Designing a minibinder against acylphosphatase

The target is an acylphosphatase from Bacteroidota, possibly a single domain of the full protein. Its binding site consists mainly of an acid-rich helix and a neighboring strand, with hydrophobic side chains between them.

Target sequence: MKAVKISVRGKVQGVFFRASAKHQAKSLSLVGWCRNEADGSVLINIEGKEQDVNDFIDWCSLGPELSKVEEVMVELIPVTQGFEDFEIRR

Starting binder, 68 residues: MEVTITIYEDKGRRYVVVRVPGRKPIFFENVSREWVERIIEYYRERGYEVNVVYKKKTKEEVLAELSQ

Computed backbone of the complex, before any changes:
Amino acid sequence: MKAVKISVRGKVQGVFFRASAKHQAKSLSLVGWCRNEADGSVLINIEGKEQDVNDFIDWCSLGPELSKVEEVMVELIPVTQGFEDFEIRR
Amino acid sequence: MEVTITIYEDKGRRYVVVRVPGRKPIFFENVSREWVERIIEYYRERGYEVNVVYKKKTKEEVLAELSQ
């Protein structure tokens, strides 16, 4: 099990990034949340099997078709096991 | 296709930058030695030729390079 916090910058808000991230997370059996940040970035907290976490991180470098990802920053965080699903937060 | 994985060390801290052709780099902070090995293997398992490079730079220097 691995948990990460991901900050995605670029043209990533208003382009269905969070909805696409939720779809990706669910298809990979990852749990956690994502949120738009005031600085224009998308912040994502996910946890699950390491291989699936790595797949999600790789996807973040592409993003959905309408996005233009300019930066992906990843930090390891403690596994909480406090999530049962992946949700979009305000 | 070749992926470049640059491992930066500074004052006991480790950062990793993964560069996949045609994509913007992925910056990893707080990376253990074990996680570096698994990142390398992740791309090798997917058929990439992985070029591993070691450098000594601060986080600020690495982020400045990524902003270009």
């Amino acid at each position: 099990m691995k948990a990460v916090k991901i900050s995605v910058r670029g043209k990533v808000q208003g382009v269905f990034f969070r909805a696409s991230a939720k779809h990706q997370a669910k298809s990979l059996s990852l749990v956690g949340w994502c949120r738009n940040e005031a600085d224009g970035s998308v912040l994502i907290n996910i946890e699950g099997k390491e291989q699936d976490v790595n797949d999600f991180i790789d996807w973040c470098s592409l993003g959905p078709e309408l996005s233009k990802v300019e930066e992906v920053m990843v930090e390891l965080i403690p596994v909480t096991q406090g999530f049962e699903d992946f949700e979009i937060r305000r | 296709m070749e992926v470049t994985i640059t491992i930066y060390e500074d004052k006991g801290r480790r950062y990793v930058v993964v560069r996949v052709p045609g994509r913007k780099p992925i910056f990893f902070e707080n990376v253990s030695r074990e996680w570096v090995e698994r990142i390398i293997e992740y791309y090798r398992e997917r058929g990439y030729e992985v070029n591993v490079v070691y450098k000594k730079k601060t986080k600020e220097e690495v982020l400045a390079e990524l902003s270009q």

All structures and outcomes here are computed rather than measured, so each verdict on binding is a prediction. Every candidate is made from the best design so far, and all replacements are in the binder.

Binder Lys24, in a loop, forms a salt bridge with target Glu70, while Ile26, in the binder's third strand, rests on target Ile57, Ser61 and Val72. Is predicted binding impaired by K24F/I26N? Yes, severely, and the candidate is dropped. No reliable bound arrangement emerges. Putting polar asparagine against a hydrophobic patch is a plausible cause, though either replacement could be responsible.

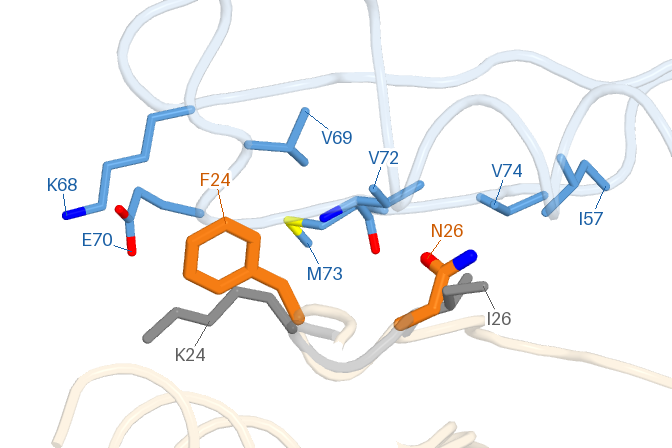
K24F/I26N is overlaid on the earlier design's pose near target Ile57, Glu70 and Val72, with old side chains gray, new ones orange and target residues blue. The close-ups each come from a single predicted structure, whose polar contacts are dashed; the text counts only contacts that most of the models share.

In the binder's first helix, Arg38 and Arg46 form salt bridges with target Glu50 and Asp55, respectively. Would R38Y/R46N likely compromise the binder's hold? Yes, a weaker hold is predicted, so the starting design stays. The binder's placement is uncertain, but removing two positive charges facing an acidic helix may cost attraction.

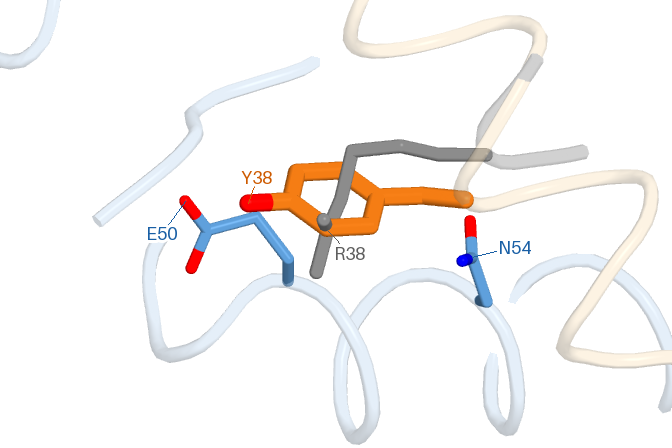
R38Y is shown beside target Glu50 and Asn54.

Is K24I, which removes the binder lysine paired with target Glu70, predicted to give the better binder? Yes, and it becomes the best design so far. Isoleucine touches target Ser61, Val69, Glu70, Glu71 and Val72. This broader packing apparently outweighs losing both the salt bridge and binder Arg23's hydrogen bond to target Ser61.

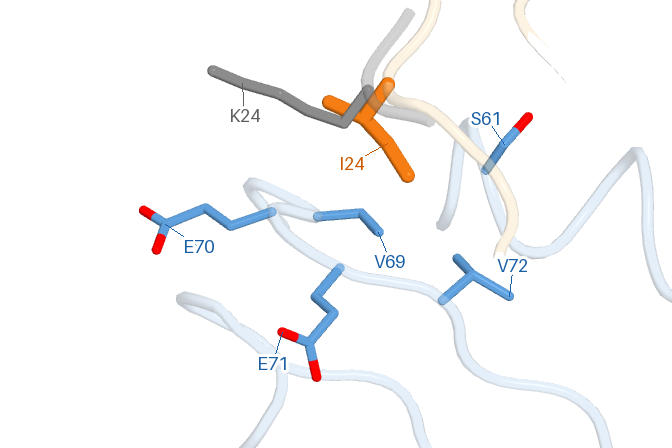
K24I is shown with target Ser61, Val69, Glu70 and Val72.

Binder Phe27 pairs its strand backbone with target Val72 and Val74 and leans on target Met73. Is F27S expected to increase affinity? No; little change is expected, and phenylalanine stays. Serine keeps the same contacts, suggesting that the backbone matters more here than the aromatic ring.

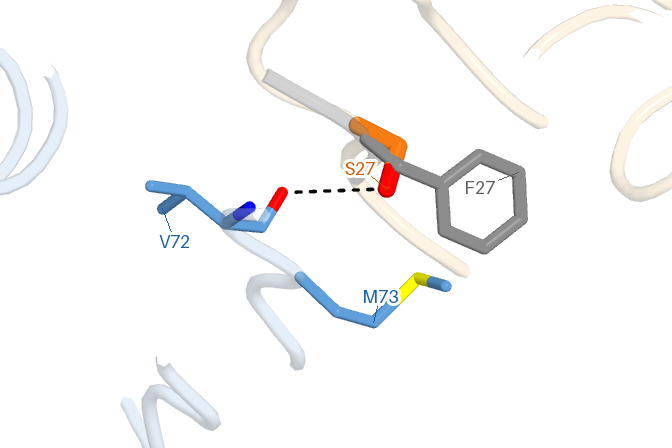
F27S is shown beside target Val72 and Met73.

Binder Ile24 contacts target Ser61 and Val69 through Val72, and binder Phe28, in the strand, contacts target Ile57 and Val74. Could I24A/F28M weaken the interaction? Unlikely; it is predicted to strengthen it greatly, and both replacements are kept. Binder Ala24 touches fewer residues but gains a backbone hydrogen bond with target Ser61, and binder Pro25 gains one with target Val72. Binder Met28 rests on target Val74, and binder Trp35 gains a hydrogen bond to target Asn54. The loop may settle closer, although neither replacement can be credited alone.

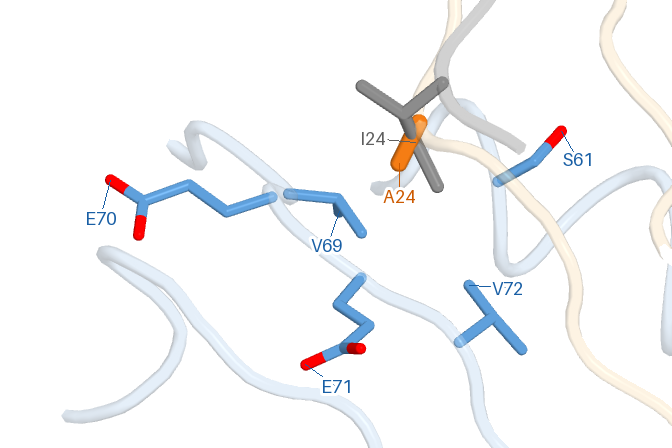
I24A is shown with target Ser61, Val69, Glu70 and Val72.

Binder Pro25 has that backbone bond to target Val72, while Tyr43, in the binder's first helix, touches and hydrogen-bonds to target Asp58. Briefly: P25I/Y43L and predicted binding? Much impaired, so neither is kept. Isoleucine preserves the backbone bond, but leucine makes no lasting target contact. Losing the tyrosine's hydroxyl, the proline's rigidity or both could explain this.

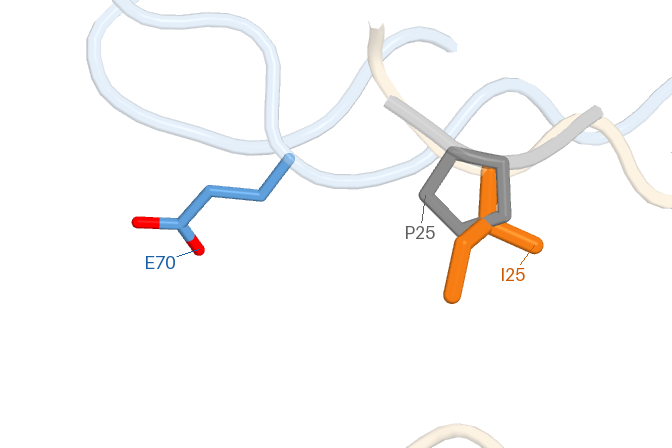
P25I is shown near target Glu70.

Binder Ile26 sits on target Ile57, Ser61 and Val72. Further along the strand, binder Glu29 bonds to the backbone of target Val74 and lies against the like-charged target Glu75. Is modelled binding impaired by I26M/E29R? Yes, and the pair is discarded. Methionine keeps isoleucine's partners, while arginine adds a salt bridge to target Glu75 and a backbone bond to target Leu76. Binder Leu63 loses contact with target Met73, but otherwise the contacts do not explain the decline.

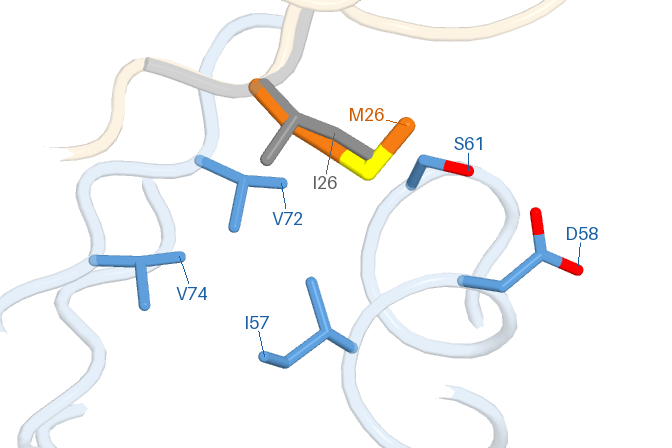
I26M is shown with target Ile57, Ser61 and Val72.

Binder loop residue Arg23 holds target Asp58 by a salt bridge and a hydrogen bond, and touches target Ser61. Binder Glu29 adjoins target Val74 and Glu75, and binder Asn30 grazes target Leu76. Would R23Y/E29S/N30I likely loosen the hold? Yes, a large loss is predicted, and none is retained. Tyrosine lies on target Ser61 and Leu62, serine bonds to target Val74, and isoleucine meets target Leu76. These contacts may be poor compensation for the lost charge pair.

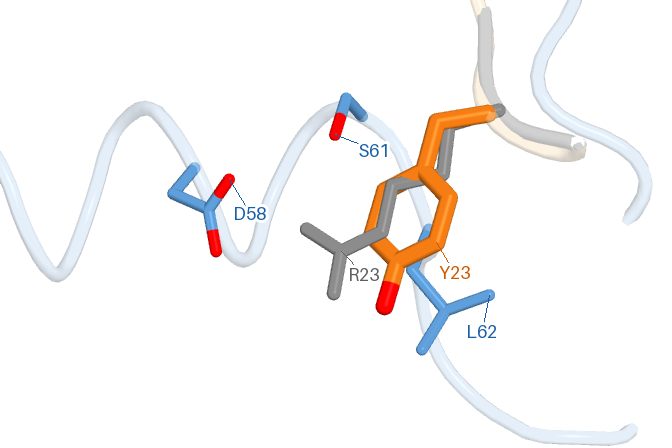
R23Y is shown with target Asp58, Ser61 and Leu62.

Binder Arg46 pairs with target Asp55, Leu63 in the binder's second helix touches target Met73, and binder Ser67 has no stable partner. Is the R46K/L63I/S67N variant predicted to be the better binder? Yes, and all three carry forward. Lysine only brushes target Asp58, isoleucine keeps the Met73 contact, and asparagine hydrogen-bonds to the backbone of target Glu70. That bond may secure the binder's tail, but its contribution is not isolated.

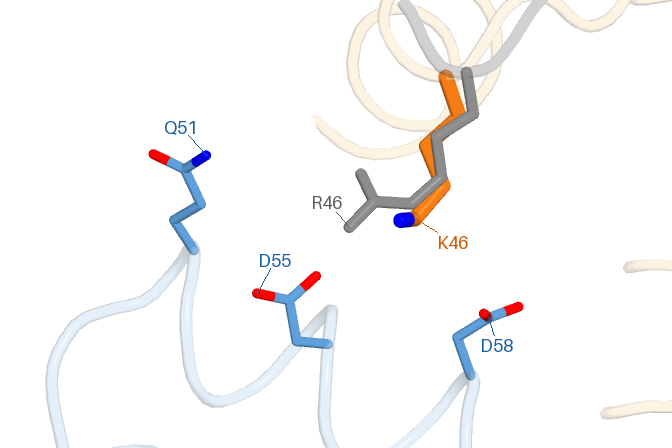
R46K is shown with target Gln51, Asp55 and Asp58.

Binder Ala24 bonds to the backbone of target Ser61, binder Glu29 pairs with target Val74 and Leu76, and binder Leu66 rests on target Glu71 and Met73. Is A24P/E29F/L66F expected to increase affinity? No; a steep decrease is expected, and the candidate is set aside. Proline, which has no backbone amide hydrogen, loses the Ser61 bond. Binder Phe29 keeps the strand pairing and touches target Met73, but binder Phe66 finds no consistent contact. Disturbing both the loop and the second helix may account for the drop.

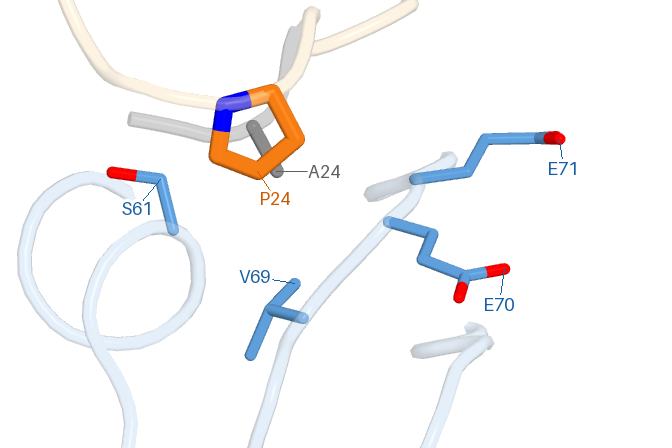
A24P is shown with target Ser61, Val69 and Glu70.

Binder Ile26 covers target Ile57, Ser61 and Val72; binder Tyr42 lies along the target helix, hydrogen-bonded to its Asp55; and binder Leu66 meets target Glu71 and Met73. Could I26A/Y42A/L66I weaken the interaction? Yes, it is predicted to weaken sharply, so none is adopted. Binder Ala26 reaches only target Val72, binder Ala42 has no steady partner, and binder Ile66 skims target Glu71. The alanines probably leave too much of the interface unfilled.

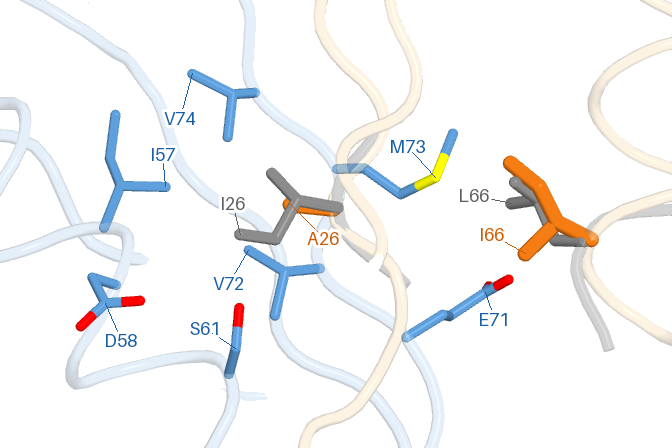
I26A/L66I is shown with target Ile57, Ser61, Glu71, Val72 and Met73.

Binder Ala24 and Pro25 make backbone bonds to target Ser61 and Val72, respectively. In short, what does A24M/P25L do to computed binding? It impairs it greatly, and the loop stays as it was. The model cannot place this candidate with confidence. Extra bulk and the loss of proline's constraint may disrupt the loop's shape.

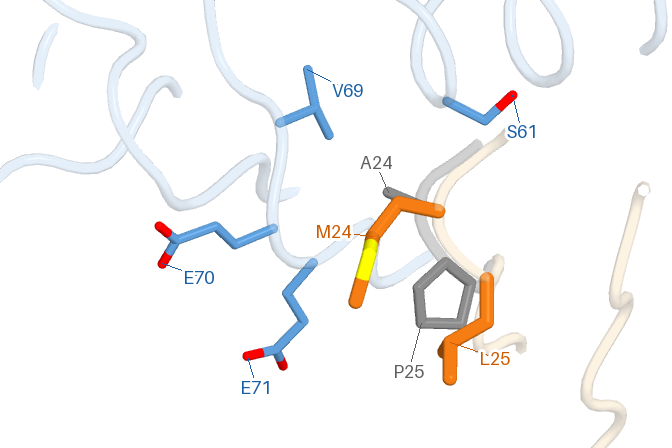
A24M/P25L is shown with target Ser61, Val69, Glu70 and Glu71.

Binder Arg23 grips target Asp58, and binder Ala24 nestles against target Ser61, Val69 and Glu70. Is predicted binding impaired by R23L/A24G? Yes, heavily, and both are rejected. Leucine touches only target Leu62, while glycine loses the Ser61 backbone bond and scarcely reaches alanine's partners. A missing salt bridge and a floppier loop are both plausible causes.

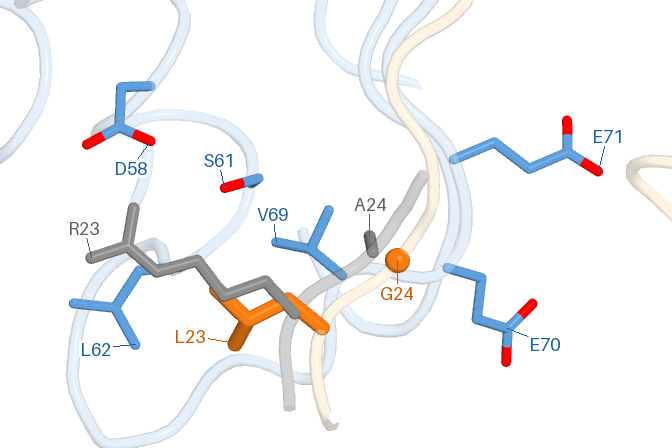
R23L/A24G is shown with target Asp58, Ser61, Leu62 and Glu70.

Binder Pro25 bonds to target Val72, and binder Met28 now contacts target Ile57 and Val74. Would P25H/M28F likely compromise the hold? Yes, the modelled hold weakens, and neither is kept. Both new residues preserve those contacts, and histidine adds a hydrogen bond to target Glu71. However, binder Glu29 and Asn30 lose their bonds to the backbone of target Leu76, suggesting that the strand's far end shifts.

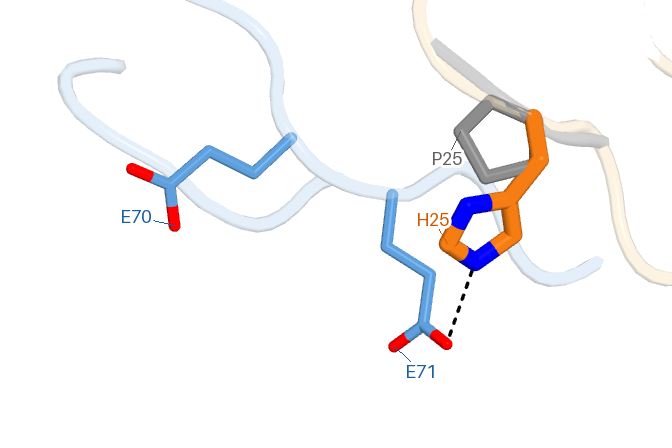
P25H is shown beside target Glu70 and Glu71.

In the binder's first helix, Arg33 has no lasting target contact, while Arg38 pairs with target Glu50 but sits near the positive target Lys2. Is R33E/R38F predicted to bind better? Yes, and it becomes the best design so far. Glutamate also lacks a steady partner, while phenylalanine spreads over target Glu50, Gln51 and Asn54. Binder Lys46 gains a salt bridge with target Asp55, and binder Trp35 meets target Lys2 but loses its hydrogen bond to target Asn54. Wider packing and less repulsion may explain the pair's gain.

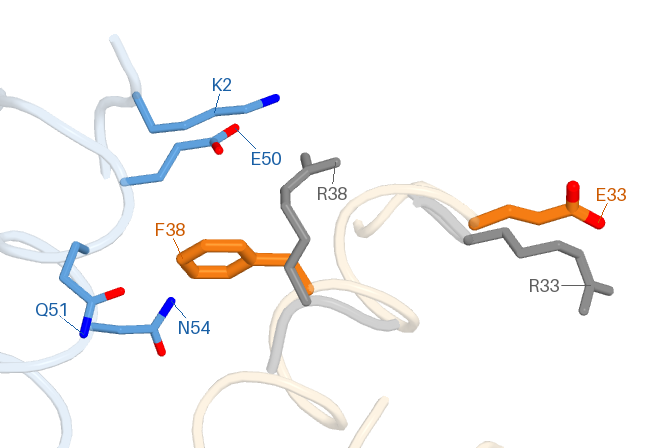
R33E/R38F is shown with target Lys2, Glu50, Gln51 and Asn54.

Binder Arg23 pairs with target Asp58; binder Trp35 covers target Lys2, Glu50, Asn54 and Leu76; and binder Tyr42 hydrogen-bonds to target Asp55. Is R23Y/W35S/Y42H expected to raise affinity? No; a decrease is expected, and the candidate is dropped. Tyrosine rests on target Ser61 and Leu62, serine hardly reaches the target, and histidine bonds to target Asp58 instead of Asp55. Losing the salt bridge and tryptophan's broad surface probably outweighs the new contacts.

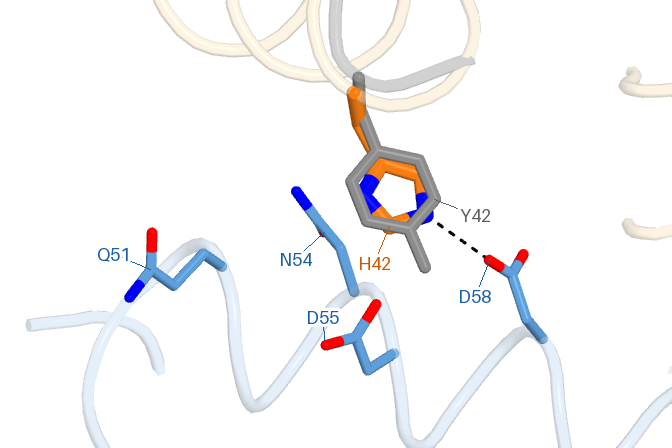
Y42H is shown with target Asn54, Asp55 and Asp58.

The best design overall carries K24A/F28M/R33E/R38F/R46K/L63I/S67N. It is predicted to bind far better than the start, and its interface is modelled with confidence.

Final sequence: MEVTITIYEDKGRRYVVVRVPGRAPIFMENVSEEWVEFIIEYYREKGYEVNVVYKKKTKEEVIAELNQ

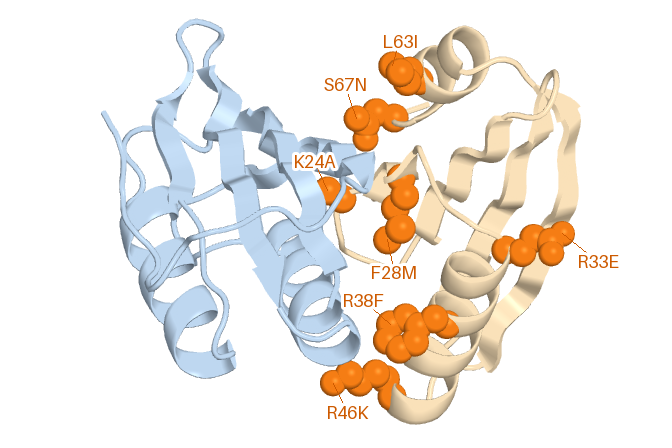
The whole final complex is shown with the target pale blue, the binder pale orange and side chains that differ from the start as orange spheres.

The predictions favor a binder whose residues 25 to 29 pair, backbone to backbone, with target Val72, Val74 and Leu76. Hydrophobic binder Ile26 and Met28 fill the space beside this pairing, while position 27 also accepts serine. In the binder's preceding loop, they favor positive Arg23 facing target Asp58, small Ala24 and rigid Pro25.

Against the target helix, the favored binder offers aromatic Trp35 and Phe38, hydrogen-bonding Tyr42 and Tyr43, and positive Lys46. Its aliphatic Ile63 and Leu66 and polar Asn67 support the contact along the target strand. Most of these preferences come from combined replacements, so individual contributions remain uncertain. The predictions argue against removing the charge at binder position 23, replacing Ala24 or Pro25, making position 26 small or polar, and trimming the first helix's aromatic side chains.